User: The target is a PqqD family protein from unclassified Theionarchaea.

Target sequence: MYEKKPVKNKNTISRKIEDETLVLDLQTKQYHILNETAGKIWELSDGEHTVAEIAEEICKEFDASVDVVKEDVLHTLEGLSKVGVIVME

Starting minibinder: QKKKKYSRPDEFWVTFSEKDIEVIREMGDGGKASKEEIKKMKAYFKKKGVDLDSVSDEELKKDFRILKKFANALSKVPPEKYEKVIDEVAKQ

Co-folded model of the target and the binder:
Amino acid sequence: MYEKKPVKNKNTISRKIEDETLVLDLQTKQYHILNETAGKIWELSDGEHTVAEIAEEICKEFDASVDVVKEDVLHTLEGLSKVGVIVME
Amino acid sequence: QKKKKYSRPDEFWVTFSEKDIEVIREMGDGGKASKEEIKKMKAYFKKKGVDLDSVSDEELKKDFRILKKFANALSKVPPEKYEKVIDEVAKQ
Repeated sequence: MYEKKPVKNKNTISRKIEDETLVLDLQTKQYHILNETAGKIWELSDGEHTVAEIAEEICKEFDASVDVVKEDVLHTLEGLSKVGVIVME
Repeated sequence: QKKKKYSRPDEFWVTFSEKDIEVIREMGDGGKASKEEIKKMKAYFKKKGVDLDSVSDEELKKDFRILKKFANALSKVPPEKYEKVIDEVAKQ
């Protein structure tokens, strides 16, 4: 689970706007608005970071324990995968 | 180093369908939304299973303005231009 490397679906376009991230799904035409921490998870979902590594990067920037962040990252990626914008590899 | 306050990532994450975006585009002329329009939108989306009650009116006004701006701009161009248009609109 924590060793998987999430990657953004190629059919998405995204942009950070202030502290939020807008994700456009070109296939479903859905718009997703992600808060700053979810946006960081999204940004790091480049196929080069494991779930564990994403959690570590977030802990460098945000005041939270790595155990809490790992669970939140995994839960968020599972939700993003369910709506079709992330592929878990 | 001073770390930012951690907000859980699913504390604020909202998904809008194509039909939801059409409703947003038709409401709030000129990107300005009244308190009555915000209440109507919250009720409309709640019926569709999208709970916006936990989001402040200030954040919703910002998000609806952003969504309306991008959706209007994208409605005028083919998909192969979306990335360029999104970049241009994001800088405004």

All structures and binding outcomes here are computed predictions, not measurements.

Binder F70, in helix 3, rests against target I17 and L22. Is F70→V likely to hurt the interaction?

Reply: No, the predicted interaction stays about the same, so the starting design remains the baseline. V70 keeps target L22 and trades I17 for Y31. A smaller nonpolar side chain appears to be enough for this hydrophobic patch.

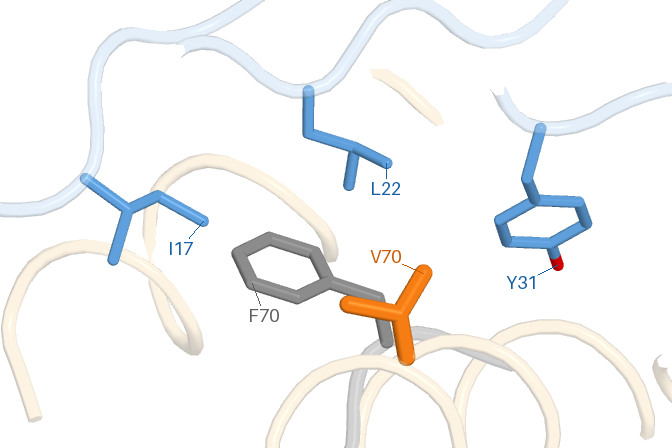
F70→V beside target I17, L22 and Y31, with the old side chain gray, the new one orange and target residues blue. These views use one predicted model apiece and draw its polar contacts as dashes; the text counts only contacts that most of the models share.

User: Binder loop residue K4 forms salt bridges with target E36 and E61, touches F62, and makes backbone hydrogen bonds with E61 and D63. Does K4→M improve recognition of the target?

Reply: No, predicted recognition is essentially unaffected, and K4 stays. Methionine gives up the salt bridges but keeps the backbone bonds and lies against target E36 and F62. Binder R65 also pairs with target E18. The charge at position 4 seems dispensable.

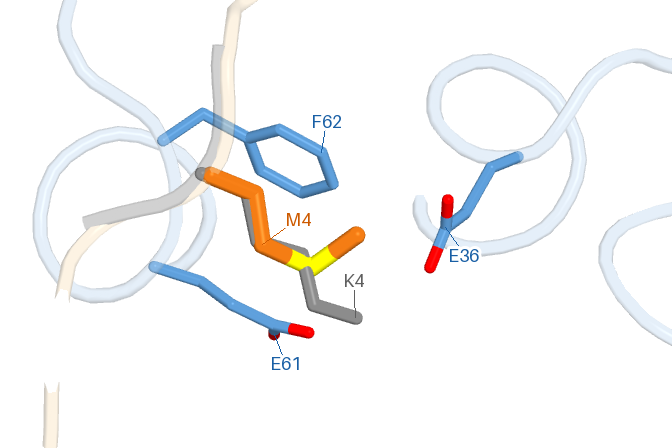
K4→M with target E36, E61 and F62.

User: Binder loop residue F12 touches target I33 and N35 and bonds to the N35 backbone, while binder L67 in helix 3 meets target Y31 and I33. How should F12→Y + L67→Y rank against the baseline?

Reply: About level in predicted binding, so neither is kept. Y12 retains only the backbone bond, and Y67 meets target L22 and I33. Binder E83 gains a salt bridge to target R15, while binder Y82 loses target L26. These shifts may offset one another.

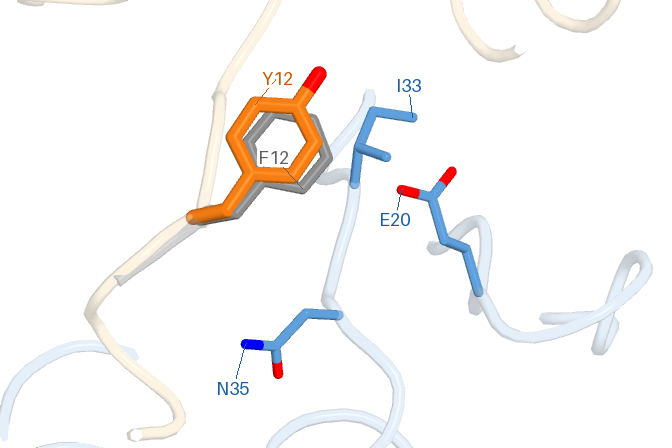
F12→Y with target E20, I33 and N35.

User: V14, in the binder's strand, pairs its backbone with that of target I33. Is V14→Q likely to harm binding?

Reply: No, it is predicted to be beneficial, and it becomes the baseline. Q14 makes the same backbone hydrogen bond and nothing new, so the contacts do not explain the gain.

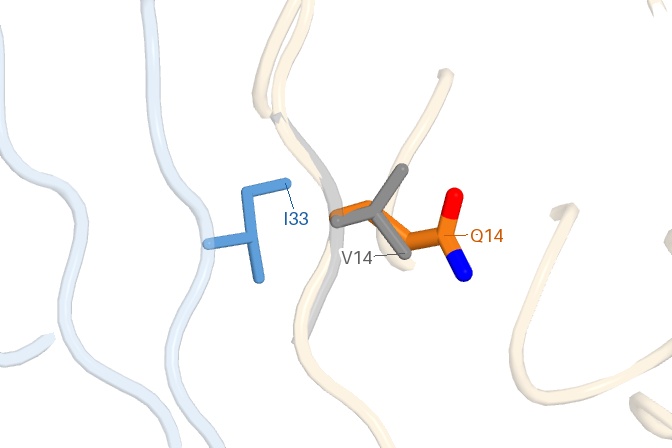
V14→Q with target I33.

User: Binder D63, in helix 3, touches target I33 and sits near the like-charged E20. Would D63→K hurt the interaction?

Reply: No, the modelled interaction is much the same, and D63 stays. K63 forms a salt bridge with target E20 and still touches I33. Binder D10 gains contacts with target N35, while binder F16 loses target I33. Turning repulsion into attraction may be worth little here because water screens the charges.

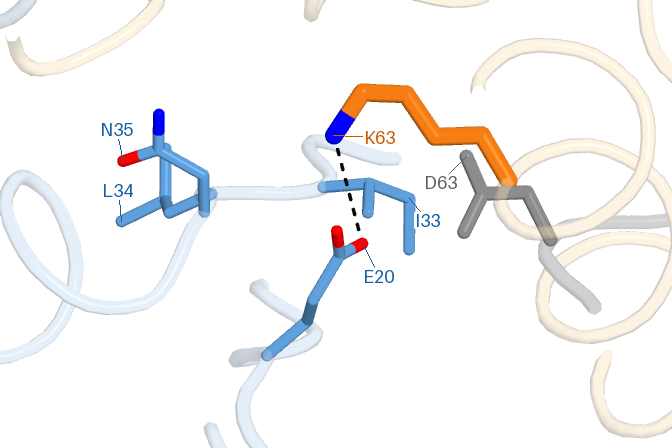
D63→K with target E20, I33, L34 and N35.

User: Binder I21, in helix 1, leans on target Y31. Does I21→V confer better recognition?

Reply: No, computed recognition hardly changes, so the baseline stands. Valine still reaches target Y31, which suggests that isoleucine's extra carbon adds little.

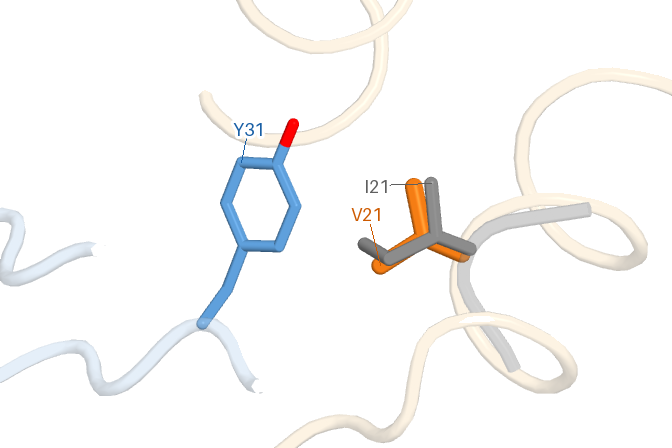
I21→V with target Y31.

User: Binder strand residue F16 bonds to the backbone of target Y31 and lies against Y31 and I33. Where does F16→A rank against the baseline?

Reply: Roughly level in the predictions, and it is not carried forward. A16 only grazes target K29, Q30 and Y31, and binder K4 loses a contact with target E61. However, binder W13 now touches target H32 and binder I66 reaches target I33, which may compensate for the missing ring.

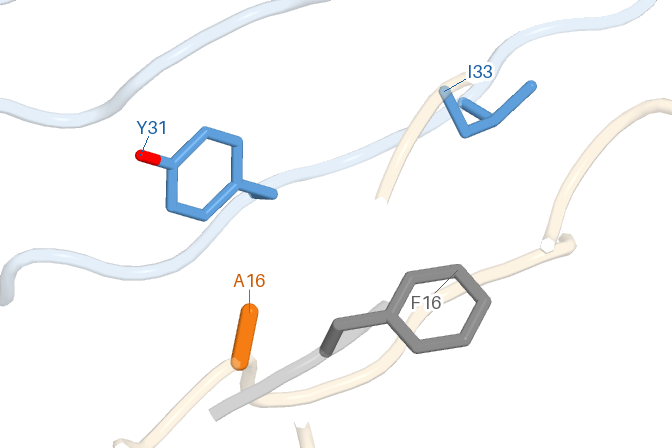
F16→A with target Y31 and I33.

User: Back at binder F70, which contacts target I17 and L22, is F70→R likely to be harmful?

Reply: Yes, predicted binding is far worse, and F70 stays. The binder can no longer be placed on the target with confidence, so there are no new contacts to interpret. Since valine is tolerated here, the likely problem is putting a long, charged side chain into a hydrophobic patch, more than losing the ring.

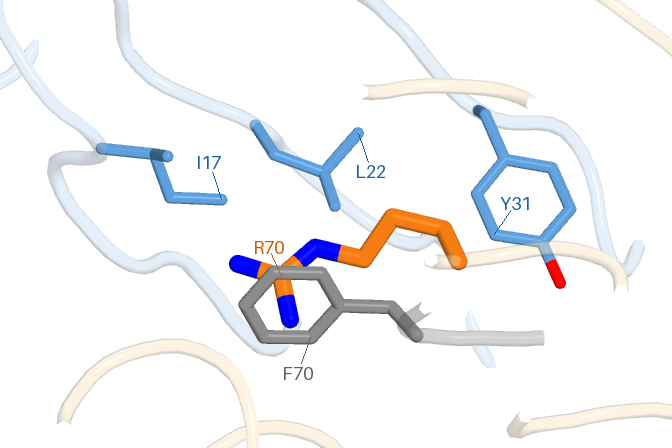
F70→R with target I17, L22 and Y31.

User: Binder loop residue E11 has no consistent contact with the target. Is E11→Q likely to hurt the interaction?

Reply: No, it is predicted to help, and it joins V14→Q in the baseline. Q11 has no lasting contact either, so the cause is unclear. One possibility is that removing a negative charge eases longer-range repulsion from acidic target residues such as E36 and D72.

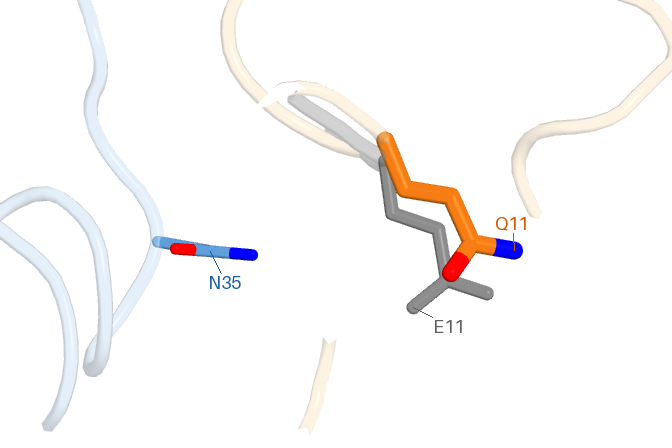
E11→Q with target N35.

User: Binder L74, in helix 3, only brushes target L24 and Y31. Does L74→I improve recognition?

Reply: No, recognition is expected to stay about the same, and L74 remains. Isoleucine is just as peripheral, and binder Y82 loses its contact with target L24. This edge position seems indifferent to which of the two shapes it holds.

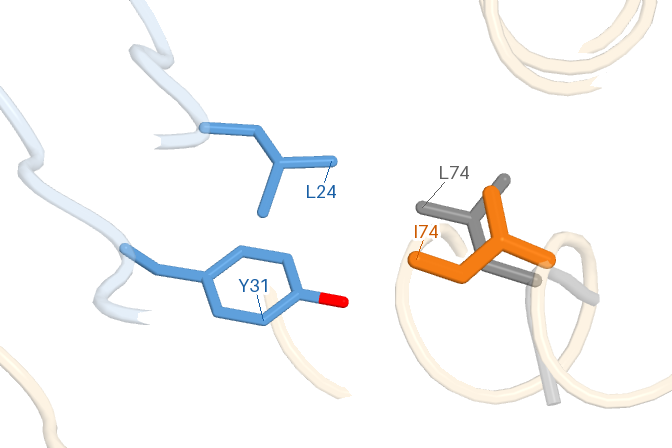
L74→I with target L24 and Y31.

User: Binder loop residue R8 forms a salt bridge with target D72 and a hydrogen bond from its backbone to N35. How does R8→H rank against the baseline?

Reply: Below it in predicted binding, so R8 is kept. H8 preserves the bond to target N35 and touches and hydrogen-bonds to D72, but the salt bridge is gone. Binder D10 also shifts from target H75 to T76. A mostly neutral histidine is probably a poorer partner than arginine for the aspartate.

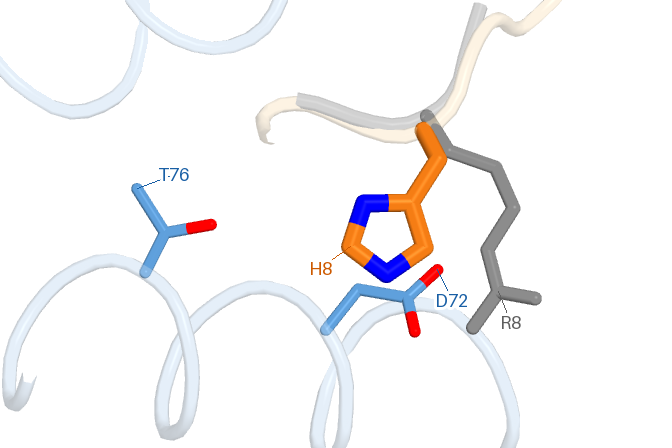
R8→H with target D72 and T76.

User: Binder loop residue P9 nestles among target T37, A38, I41, D72 and T76, and binder I21 touches target Y31. Is P9→K + I21→E likely to harm binding?

Reply: Yes, the pair is predicted to be harmful and is dropped. K9 merely skims target N35, while E21 still touches Y31. The loop rearranges: binder Y6 and S7 lose target T37, binder R8 trades target N35 for V68, and binder F12 gains backbone bonds with target N35. Losing proline's snug fit is a plausible cause, but the new charge at position 21 could also contribute.

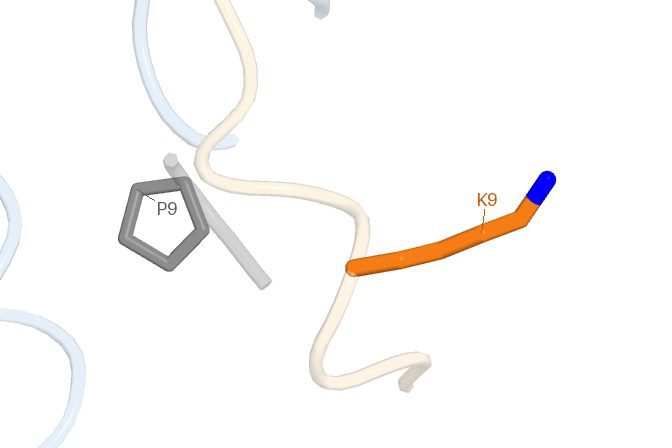
P9→K, with the old binder laid onto the new pose.

User: Binder strand residue W13 covers target L34, G79, L80 and V83. Would W13→Y weaken the interaction?

Reply: No, the predicted interaction is about the same, and the baseline keeps W13. Y13 holds no stable contact with the target, so the contacts do not explain why the swap costs so little.

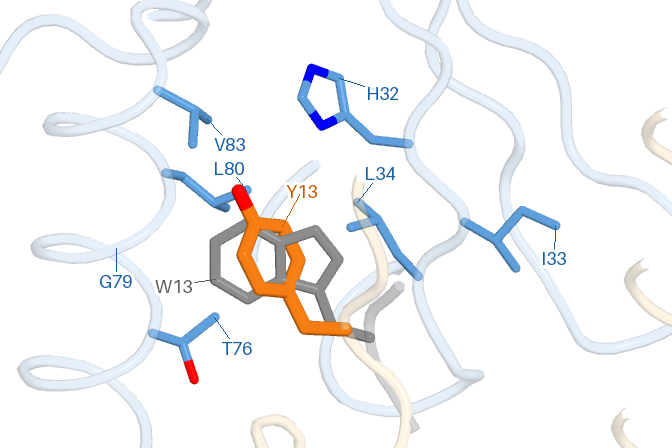
W13→Y with target residues including L34, G79, L80 and V83.

User: Binder K62, in helix 3, forms salt bridges with target E18 and D19 and touches E20. Does K62→Q confer better recognition?

Reply: No, predicted recognition worsens, so K62 stays. Q62 hydrogen-bonds to target E18 and E20, and binder F16 gains contact with target Y31, but the salt bridges disappear. This acidic stretch of the target probably prefers a positive charge here to a neutral amide.

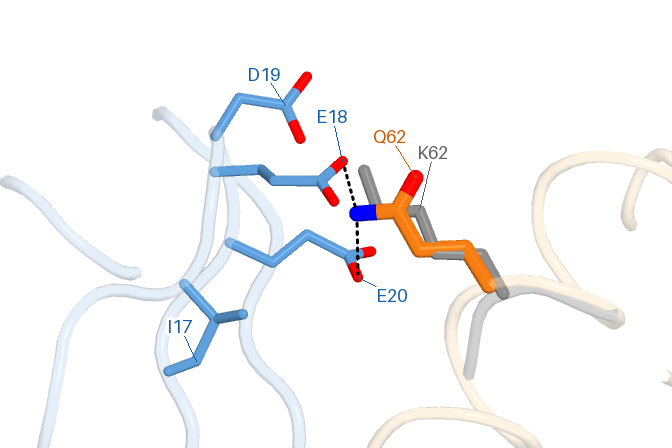
K62→Q with target I17, E18, D19 and E20.

User: Binder Y82, in helix 4, lies over target L24 and L26. How should Y82→E be ranked against the baseline?

Reply: Below it in computed binding, and Y82 is retained. E82 keeps target L26 and forms a salt bridge with K29, but loses L24. Binder I86 moves from target R15 to L24. The new ion pair apparently cannot repay the cost of replacing a ring with a carboxylate beside the leucines.

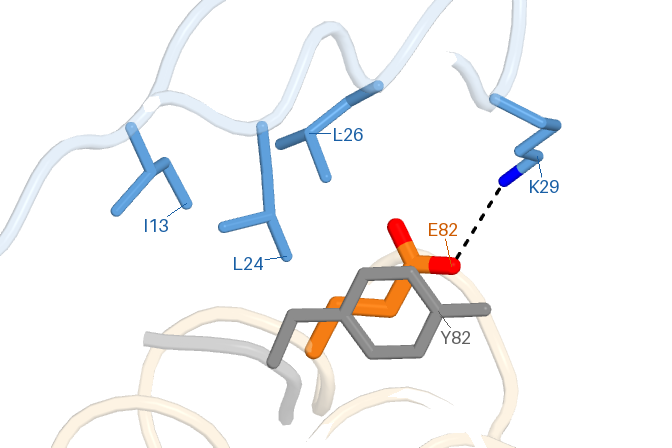
Y82→E with target I13, L24, L26 and K29.

User: In the binder's N-terminal loop, K3 bonds to the backbone of target C59 and touches E61, F62 and D63. Binder Y6 sits among target T37, I58, F62, A64, V69 and D72, hydrogen-bonding to D72. Is K3→Y + Y6→V likely to be harmful?

Reply: No, the pair is predicted to be beneficial, and both mutations enter the baseline. The loop shifts so that Y3 takes over the pocket Y6 held, including the bond to target D72, while V6 only grazes target N35. Binder Q1 reaches target F62, binder F12 gains target T37 and a backbone bond with N35, and binder K4 lets go of target E61. Filling the pocket from position 3 may seat the loop better, though neither mutation can be credited alone.

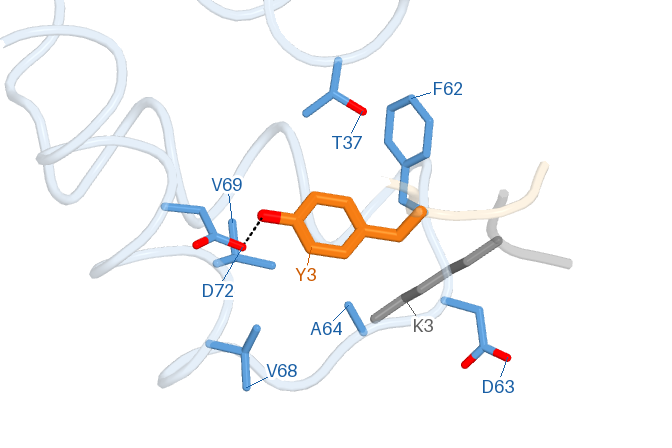
K3→Y with target residues including T37, F62, A64, V69 and D72, with the old binder laid onto the new pose.

User: Binder loop residue S7 now has no regular target contact. Is S7→K likely to hurt the interaction?

Reply: No, the modelled interaction stays much the same, and S7 remains. K7 finds no steady partner either, which probably explains the small effect. Elsewhere, binder A90 gains contact with target R15.

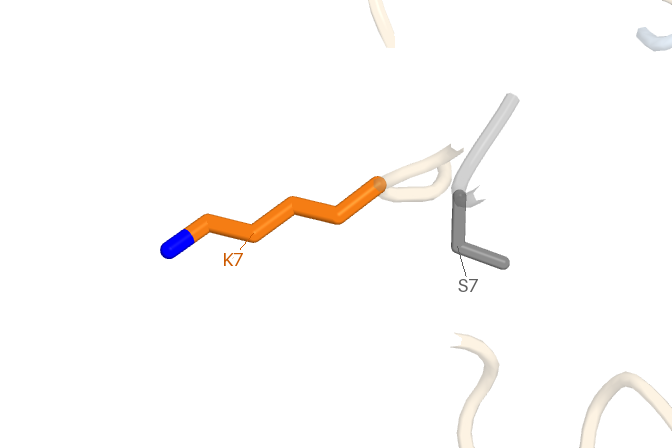
S7→K in close-up.

User: Binder D10, in the same loop, also lacks a lasting target contact. Does D10→E improve recognition?

Reply: No, predicted recognition is essentially unchanged, so D10 stays. E10 keeps the charge and still engages nothing consistently, so the target probably sees little difference. Binder K62 loses a contact with target E18 at no evident cost.

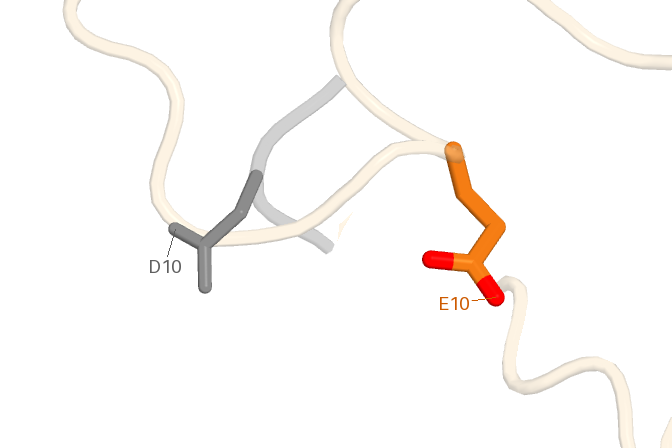
D10→E, with the old binder laid onto the new pose.

User: Which design is best overall, and what does this target want from a binder?

Reply: The best carries K3→Y + Y6→V + E11→Q + V14→Q. It is predicted to bind far better than the start, with a confidently modelled interface.

Final sequence: QKYKKVSRPDQFWQTFSEKDIEVIREMGDGGKASKEEIKKMKAYFKKKGVDLDSVSDEELKKDFRILKKFANALSKVPPEKYEKVIDEVAKQ

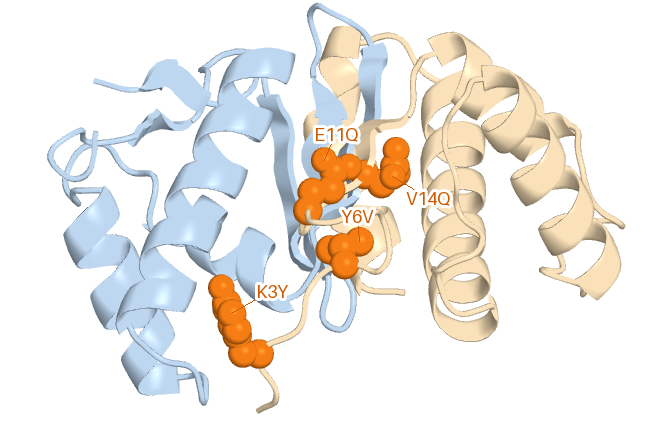
The final complex, with the target pale blue, the binder pale orange and side chains that differ from the start as orange spheres.

The predictions favor a binder whose residues 12 to 16 pair their backbone with target N35, I33 and Y31. Side chains there are fairly forgiving at positions 12, 13 and 16. Glutamine is preferred to valine at 14 and to glutamate at nearby 11, for reasons the contacts do not reveal.

They also favor a tyrosine in the target pocket lined by T37, I58, F62, A64 and V69, hydrogen-bonded to D72, best supplied by binder Y3 together with V6. Binder R8 and P9 are worth keeping, with caution: their evidence predates the loop shift, neither is a steady contact afterward, and P9 changes only alongside I21.

On the helices, the predictions favor a nonpolar residue at binder 70 against target I17 and L22, a positive charge at binder 62 facing target E18 to E20, and an uncharged ring such as tyrosine at binder 82 over target L24 and L26. They argue against neutralizing position 62 or putting charge onto those hydrophobic patches, above all arginine at 70. A new salt bridge, as at binder 63 or 82, is not by itself enough to improve predicted binding.